The target was a STAS/SEC14 domain-containing protein from Xanthomonadaceae, possibly just one domain of it: MEQKDYSIAFARLNGGLSATVRGERTLGNTVAYWERILEQIREQRPRWVYLCDLLSGDELAISEWRALVETMKGRGLEGLRIAHVKPNGMDHLEYCEIFAREAGIDARAFSDAGVADRWLRYGVDEESA

The starting binder was a nanobody (VHH): QVQLQESGGGSVQAGGSLKLSCAASGRTSGISTIGWFRQAPGQDREFVATIERSGSTYYADSVKGRFTISRDNAKNTGYLQMNSLKPEDTAVYYCAAWRRSSSPGRYYYTYWGQGTQVTVSS

Predicted starting complex, target first:
């Protein structure tokens, strides 16, 4: 888990926290940048989190998603809306939401920034007919 | 919209078996994953198992080796075979389905059943 080939940039937007992450997708990088996000949450107490995920490479394995979420329980994410925005196509992302829900974390995955923003601001997340 | 209907719950003695079913109806063409969660009184809802359309499965450690999830894609139905049941398995079991979105926005939408009670007595 010794990988530092990523970058993360933060912005404060209207009471929320925005993060953009680039680099290689590995479990190590993902744990590392979430530690950075948790530090920002502790300091700024945002009402929501917008994560723009521009990492390259394959998705985390199911067991890696579970391991990641286990590191986040009880650390201040409860009660926050967390939008994980990944503009490129993604398979099998439901496990992020599955394990987050089990941990009491409301994290949802989006392909579109505008839809994510509406959910973060207003809670609207209905599948159209 | 996707509607999920659980069945197969009930009461059994410890060591017994039950098989739960989850029948999906409505807009089922995009369902990628079917899963089961459970919630005991006073506890948070707990992940139990998932099965993907491909047949790939994932289990919570507390049920691995005792529970088997399966699905019939033609019938849009998921199943949970629960063997060697213990009193701590007592809970309301909820079926869940993840439907892949066909348009920009969310990648998946989650649908839930109303739950079925499983009671395991000593």
């Amino acid at each position: 888990m010794e990988q530092k080939d990523y970058s993360i940039a933060f912005a404060r937007l209207n009471g929320g926290l925005s993060a953009t992450v680039r680099g290689e997708r590995t479990l190590g990088n993902t744990v590392a940048y979430w530690e950075r996000i948790l530090e920002q949450i502790r300091e700024q107490r945002p009402r929501w989190v917008y994560l723009c995920d521009l990492l390259s490479g394959d998705e985390l394995a199911i067991s890696e998603w579970r391991a990641l979420v286990e590191t986040m329980k009880g650390r201040g994410l409860e009660g926050l809306r967390i939008a994980h925005v990944k503009p490129n196509g993604m398979d099998h992302l439901e496990y992020c939401e599955i394990f987050a829900r089990e941990a009491g974390i409301d994290a949802r995955a989006f392909s579109d920034a505008g839809v994510a923003d509406r959910w973060l601001r207003y809670g609207v997340d209905e599948e159209s007919a | 919209q996707v509607q999920l209907q659980e069945s197969g719950g009930g009461s059994v003695q410890a060591g017994g078996s039950l098989k739960l079913s989850c029948a999906a109806s409505g807009r089922t063409s995009g369902i990628s994953t079917i899963g089961w969660f459970r919630q005991a009184p006073g506890q948070d809802r707990e992940f139990v198992a998932t099965i993907e359309r491909s047949g790939s499965t994932y289990y919570a450690d507390s049920v691995k080796g005792r529970f088997t999830i399966s699905r019939d894609n033609a019938k849009n139905t998921g199943y949970l075979q629960m063997n060697s049941l213990k009193p701590e398995d007592t809970a309301v079991y909820y079926c869940a389905a993840w439907r892949r979105s066909s348009s920009p926005g969310r990648y998946y939408y989650t649908y839930w059943g109303q739950g079925t009670q499983v009671t395991v007595s000593s």

Residues are numbered sequentially along each chain, without an antibody numbering scheme. All structures and binding outcomes here were computer predictions, and none was measured.

The site centered on a helical stretch of the target running from Leu93 to Glu102. The binder's CDR1 reached Glu94 on this stretch, its CDR2 reached Tyr95 and Phe99, and its framework lay against Ile98. CDR2 also touched the target's Ile62 and Arg66 on a neighboring helix. CDR3 extended along the target's Ala109 to Ser111, beside the loop following Lys86, and out to an acidic segment from Asp125 to Glu127.

When Y107N was introduced into the starting design, predicted binding declined. The binder's Tyr107, in CDR3, had rested among the target's Lys86, Gly89, Leu93 and Ala109 to Ser111, with hydrogen bonds to the backbone of Lys86 and Ala109. Asparagine touched only the target's Met90, Ala109 and Phe110 and made neither bond. It was probably too short to fill the space the ring had occupied, and the swap was dropped.

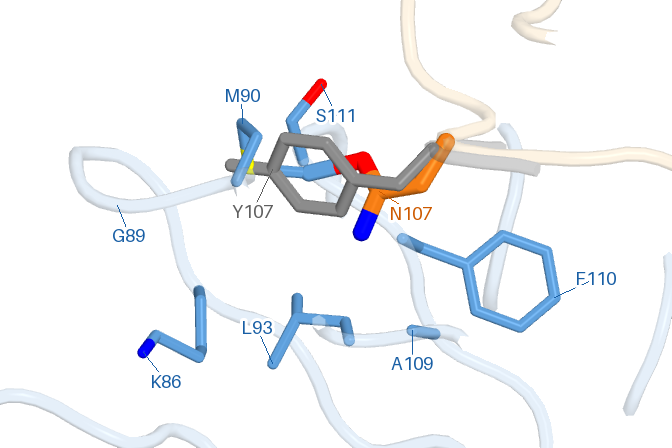
Y107N near the target's Lys86, Met90, Leu93 and Ala109 to Ser111, with the old side chain gray, the new one orange and target residues blue. Dashes in these pictures mark polar contacts in a single prediction; the text counts only contacts that most of the models share.

T33R on the binder sent predicted binding far below the starting design. The binder's Thr33, in CDR1, had hydrogen bonded to the target's Glu94. An arginine might seem a natural partner for that glutamate, but the mutant could not be placed reliably on the target. A long, charged side chain may not have fitted where a compact one had sat so close to the helix.

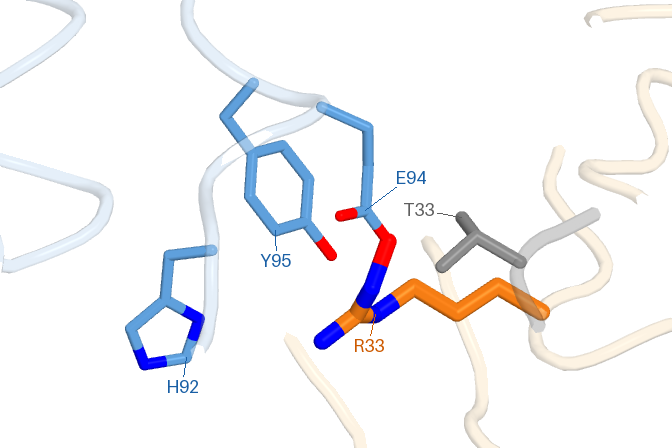
T33R beside the target's His92, Glu94 and Tyr95.

With R106T, Y107I and Y108F together in CDR3, the binder was predicted to hold the target less firmly. The binder's Arg106 had formed salt bridges with the target's Glu97 and Asp125, whereas threonine only grazed Phe110 and Val115. Isoleucine at 107 stayed against the target's Ala109 to Ser111 but made no backbone hydrogen bonds. Phenylalanine at 108 still lay against the target's Leu93 and Glu94, without the tyrosine's bond to Glu94, although the binder's Ser32 picked one up. Each swap gave something up, so the decline could not be assigned to any one.

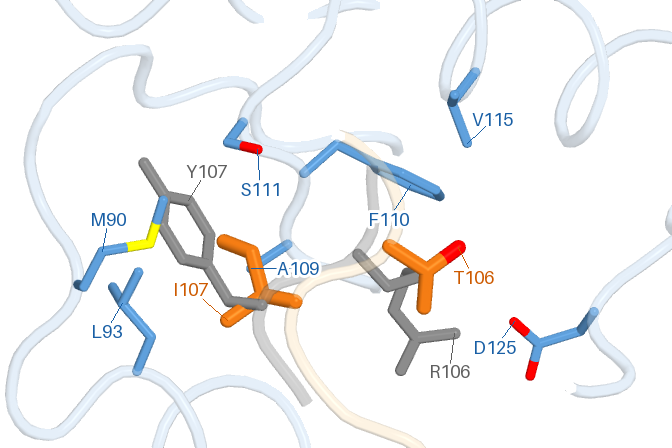
Y107I and R106T among the target's Met90, Ala109 to Ser111, Val115 and Asp125.

Once T33L, E52F and Y58D were in the sequence, predicted affinity was much lower. In the starting design, the binder's Thr33 and Glu52 had hydrogen bonded to the target's Glu94 and Tyr95, respectively. Its Tyr58, in CDR2, had covered the target's Ile62, Arg66 and Phe99. The mutant gave no trustworthy complex to inspect. It had replaced polar partners with greasy ones and put a charge at a largely nonpolar patch, and any of these changes could have contributed.

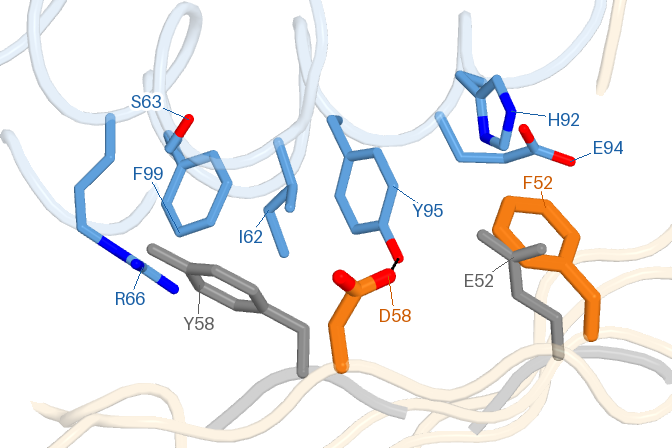
Y58D and E52F near the target's Ile62, Arg66, Tyr95 and Phe99.

When Y107A was introduced, modelled binding fell below that of the starting design, which was still the running best. Alanine kept the main-chain hydrogen bond to the target's Ala109 and touched Met90, but lost the tyrosine's contacts with Lys86, Gly89, Leu93, Phe110 and Ser111. Since binding fell even with the backbone pairing intact, the ring itself appeared to matter.

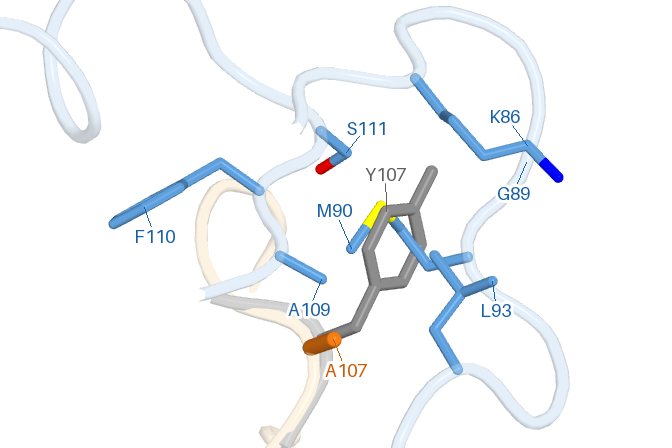
Y107A amid the target's Lys86, Gly89, Met90, Leu93 and Ala109 to Ser111.

E52K, Y58S and Y109R on the binder brought predicted binding down sharply against the running best. The swaps reversed the charge facing the target's Tyr95, removed the ring over Ile62 and Phe99, and replaced the CDR3 tyrosine that had lain along Asp125 to Glu127. An arginine might have suited that acidic segment, but no dependable binding arrangement emerged, and the swaps could not be judged separately.

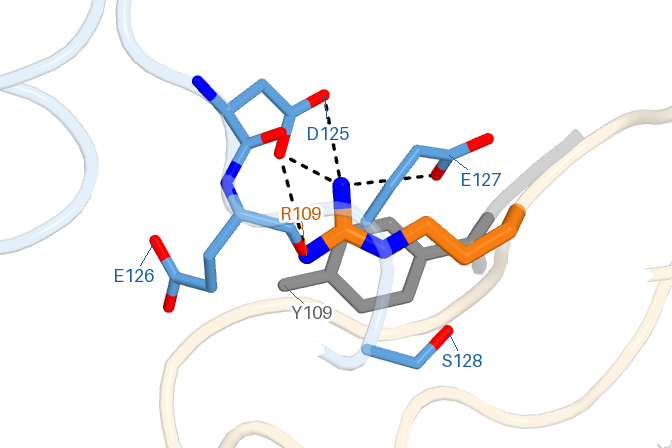
Y109R beside the target's Asp125, Glu126, Glu127 and Ser128.

With S56E, the binder was expected to hold the target more firmly. The binder's Ser56, in CDR2, had made no consistent contact. Glutamate reached the target's Ile62 and hydrogen bonded to His92, while the binder's nearby Tyr58 gained contact with the target's Ser63. The longer side chain seemed to extend the edge of the interface without displacing anything. This mutant became the running best.

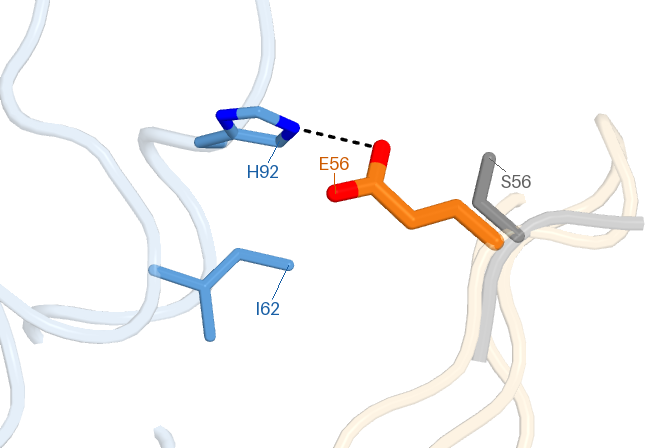
S56E with the target's Ile62 and His92.

Once R106I was added to that design, computed affinity was lower. Isoleucine settled against the target's Phe110 and Val115, but gave up the arginine's salt bridges to Glu97 and Asp125 and its hydrogen bond to the backbone of Ala109. It also removed a positive charge from beside the target's Arg108, yet that relief apparently did not make up for the lost acidic partners. The binder's Arg106 was retained.

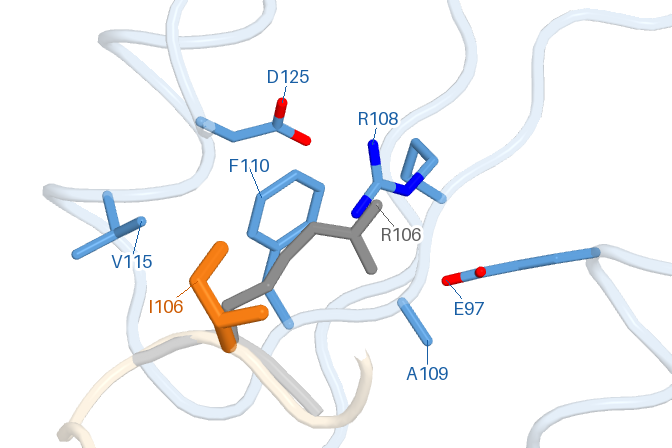
R106I among the target's Glu97, Arg108, Phe110, Val115 and Asp125.

When Y107W was introduced into the running best, predicted binding improved. Tryptophan kept the hydrogen bonds to the backbone of the target's Lys86 and Ala109, traded one at Gly89 for one at Phe110, and spread onto Pro87 and Asn88. Elsewhere in CDR3, the binder's Arg100 reached the target's Gly89 and its Pro104 met the target's Asp112, though a few other contacts lapsed. Together with the asparagine and alanine results, this suggested a recess that favored a large aromatic side chain. Y107W was carried forward alongside S56E.

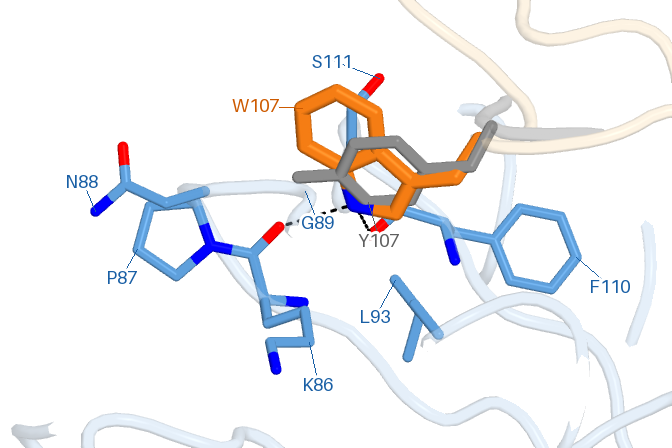
Y107W against the target's Lys86 to Gly89, Leu93, Phe110 and Ser111.

E52Y on the binder left predicted binding far below the running best. By this stage the binder's Glu52, in CDR2, was hydrogen bonding to the target's His92, despite sitting near the like-charged Glu94. Tyrosine merely leaned against His92, and the binder's Pro104 lost contact with the target's Asp112. The lost bond or the added bulk may have mattered, but the contacts did not fully explain so large a drop.

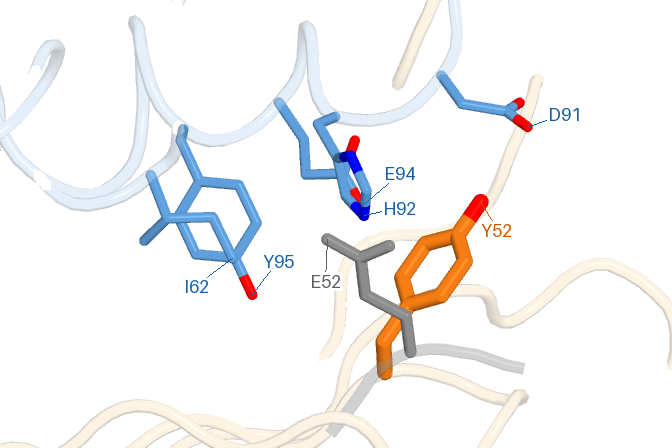
E52Y near the target's Asp91, His92, Glu94 and Tyr95.

With Y58F, G105D and Y109V, the binder was predicted to hold the target much less firmly, and the complex could not be modelled with confidence. Y58F removed only a hydroxyl from the ring over the target's Ile62 and Phe99, while Y109V shortened the side chain touching Glu127. The binder's Gly105, in CDR3, had hydrogen bonded through its backbone to the target's Ser111. An aspartate there could have strained the loop or repelled the target's nearby Asp112, but no mutant tested it alone.

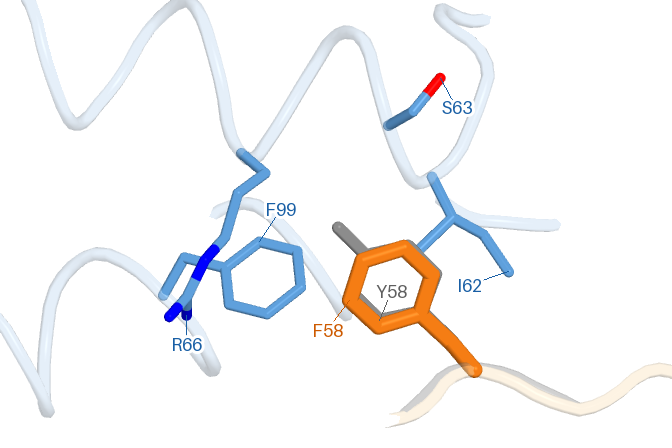
Y58F, with the mutant laid onto the earlier design's pose, near the target's Ile62, Ser63, Arg66 and Phe99.

Once T33K, E56D and W107Y were in the sequence, expected affinity was far lower. Lysine at 33 did form a salt bridge with the target's Glu94. However, the shorter aspartate at 56 no longer reached the target's Ile62, tyrosine at 107 gave up Pro87 and Asn88, and the binder's Glu52 lost its bond to the target's His92. Two of these swaps altered residues that had earlier helped, so lysine could not be blamed alone, but its salt bridge did not rescue the mutant.

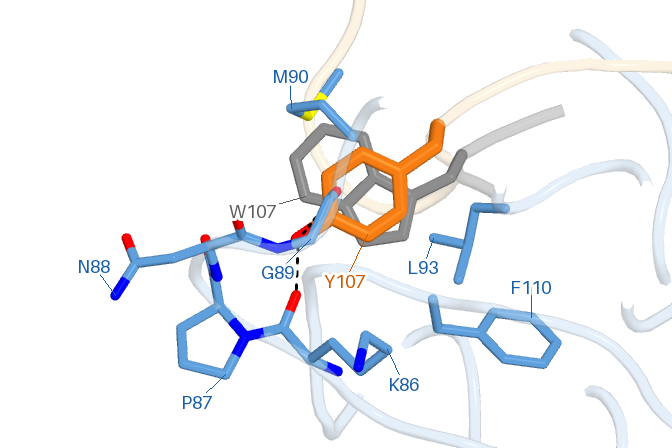
W107Y beside the target's Lys86 to Met90, Leu93 and Phe110.

When Y108W was introduced into the running best, computed binding declined. Like the binder's Tyr108, tryptophan lay against the target's Leu93 and Glu94, but it made no hydrogen bond to Glu94. The binder's Trp98, Arg100 and Pro104 also lost contacts, with the target's Glu94, Gly89 and Asp112, respectively. The larger ring gained no new partner and may have pushed its CDR3 neighbors out of place, so it was not kept.

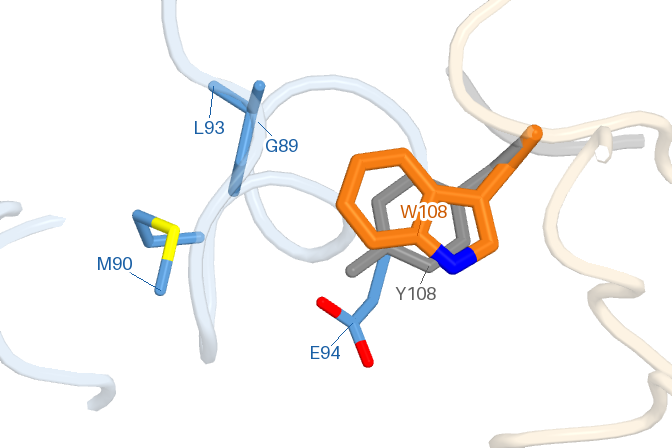
Y108W near the target's Gly89, Met90, Leu93 and Glu94.

T50D on the binder drove predicted binding steeply down from the running best. The binder's Thr50, in CDR2, had both nestled against the target's Tyr95 and hydrogen bonded to it. The aspartate mutant found no convincing position on the target. A plausible cause was the cost of burying a charge close to the target's nonpolar Ile98 and Phe99.

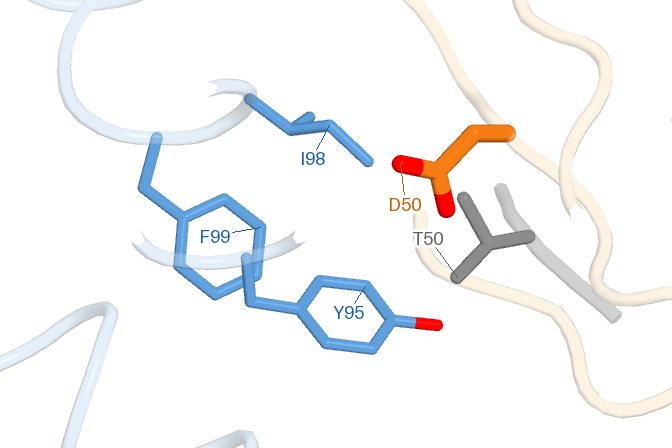
T50D facing the target's Tyr95, Ile98 and Phe99.

With S29F, T33I and Y108F, the binder held the target more firmly in the prediction. Position 29, in CDR1, made no lasting contact before or after. Isoleucine at 33 lost the hydrogen bond to the target's Glu94 but fitted against Glu94 and Tyr95. Phenylalanine at 108 also lost its bond to Glu94, while extending its contacts to the target's Glu97 and Ala109. That glutamate found other partners on the binder, a hydrogen bond from Ser32 and a salt bridge from Arg100, which may have allowed the nonpolar replacements. No swap could be credited alone, and Y108F had earlier been part of a weaker mutant. All three were carried forward in the new running best.

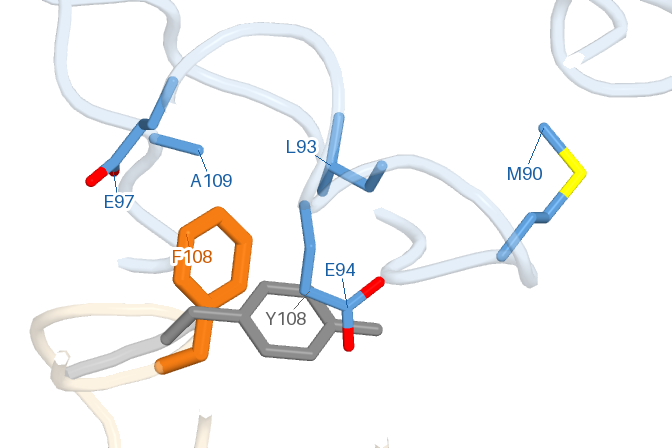
Y108F among the target's Met90, Leu93, Glu94, Glu97 and Ala109.

Once T50R was in the sequence, predicted affinity was much lower. Arginine left the threonine's partner, the target's Tyr95, to lie across Ile98 and Phe99 and form a salt bridge with Glu102, which brought it close to the target's positive Arg66. The interface shifted as well: the binder's Ser32 and Ile33 lost the target's Glu94, and its Phe47 lost the target's Ile98. Since aspartate had also fared badly, this position seemed to need a small, uncharged side chain.

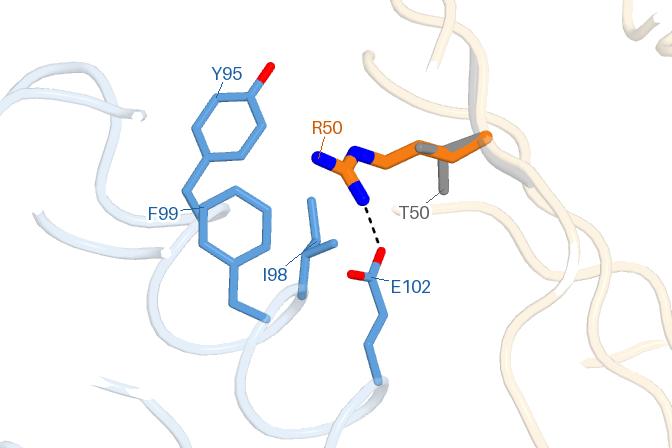
T50R, with the old binder laid onto the new pose, near the target's Tyr95, Ile98, Phe99 and Glu102.

The best design overall carried S29F, T33I, S56E, Y107W and Y108F. It had a confidently modelled interface and was predicted to bind far better than the start: QVQLQESGGGSVQAGGSLKLSCAASGRTFGISIIGWFRQAPGQDREFVATIERSGETYYADSVKGRFTISRDNAKNTGYLQMNSLKPEDTAVYYCAAWRRSSSPGRWFYTYWGQGTQVTVSS

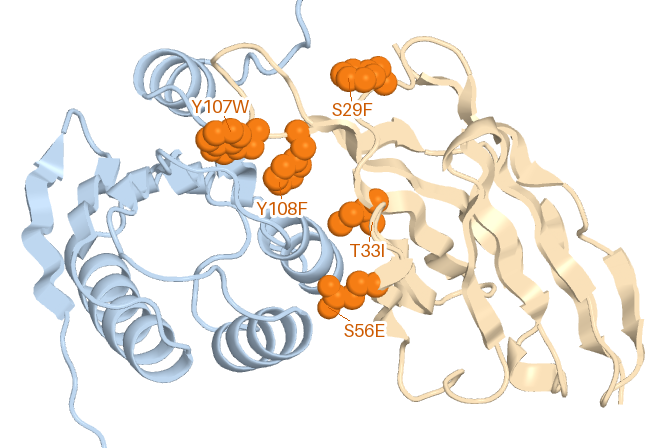
The whole final complex, with the target pale blue, the binder pale orange and the side chains that differ from the start as orange spheres.

In CDR3, the predictions favored a large aromatic at binder position 107, ideally tryptophan, between the target's Lys86 loop and Ala109 to Ser111. They favored arginine at 106 for the target's Glu97 and Asp125, and a single ring at 108 against Leu93 and Glu94. In CDR2, they favored threonine at 50 against the target's Tyr95, glutamate at 52 near His92, and glutamate at 56 reaching Ile62. A compact, branched residue at 33, threonine or isoleucine, suited the target's Glu94 and Tyr95. The binder's Tyr58, Gly105 and Tyr109 were changed only in combinations, all predicted to be weaker, so the case for keeping them was less direct.

The predictions argued against small side chains at binder position 107, tryptophan at 108, an aromatic at 52, either charge at 50 and a long basic residue at 33. The mutants that formed new salt bridges from 33 or 50 were still predicted to bind much more weakly, so a charge near this acidic target appeared useful only where it left the surrounding fit intact.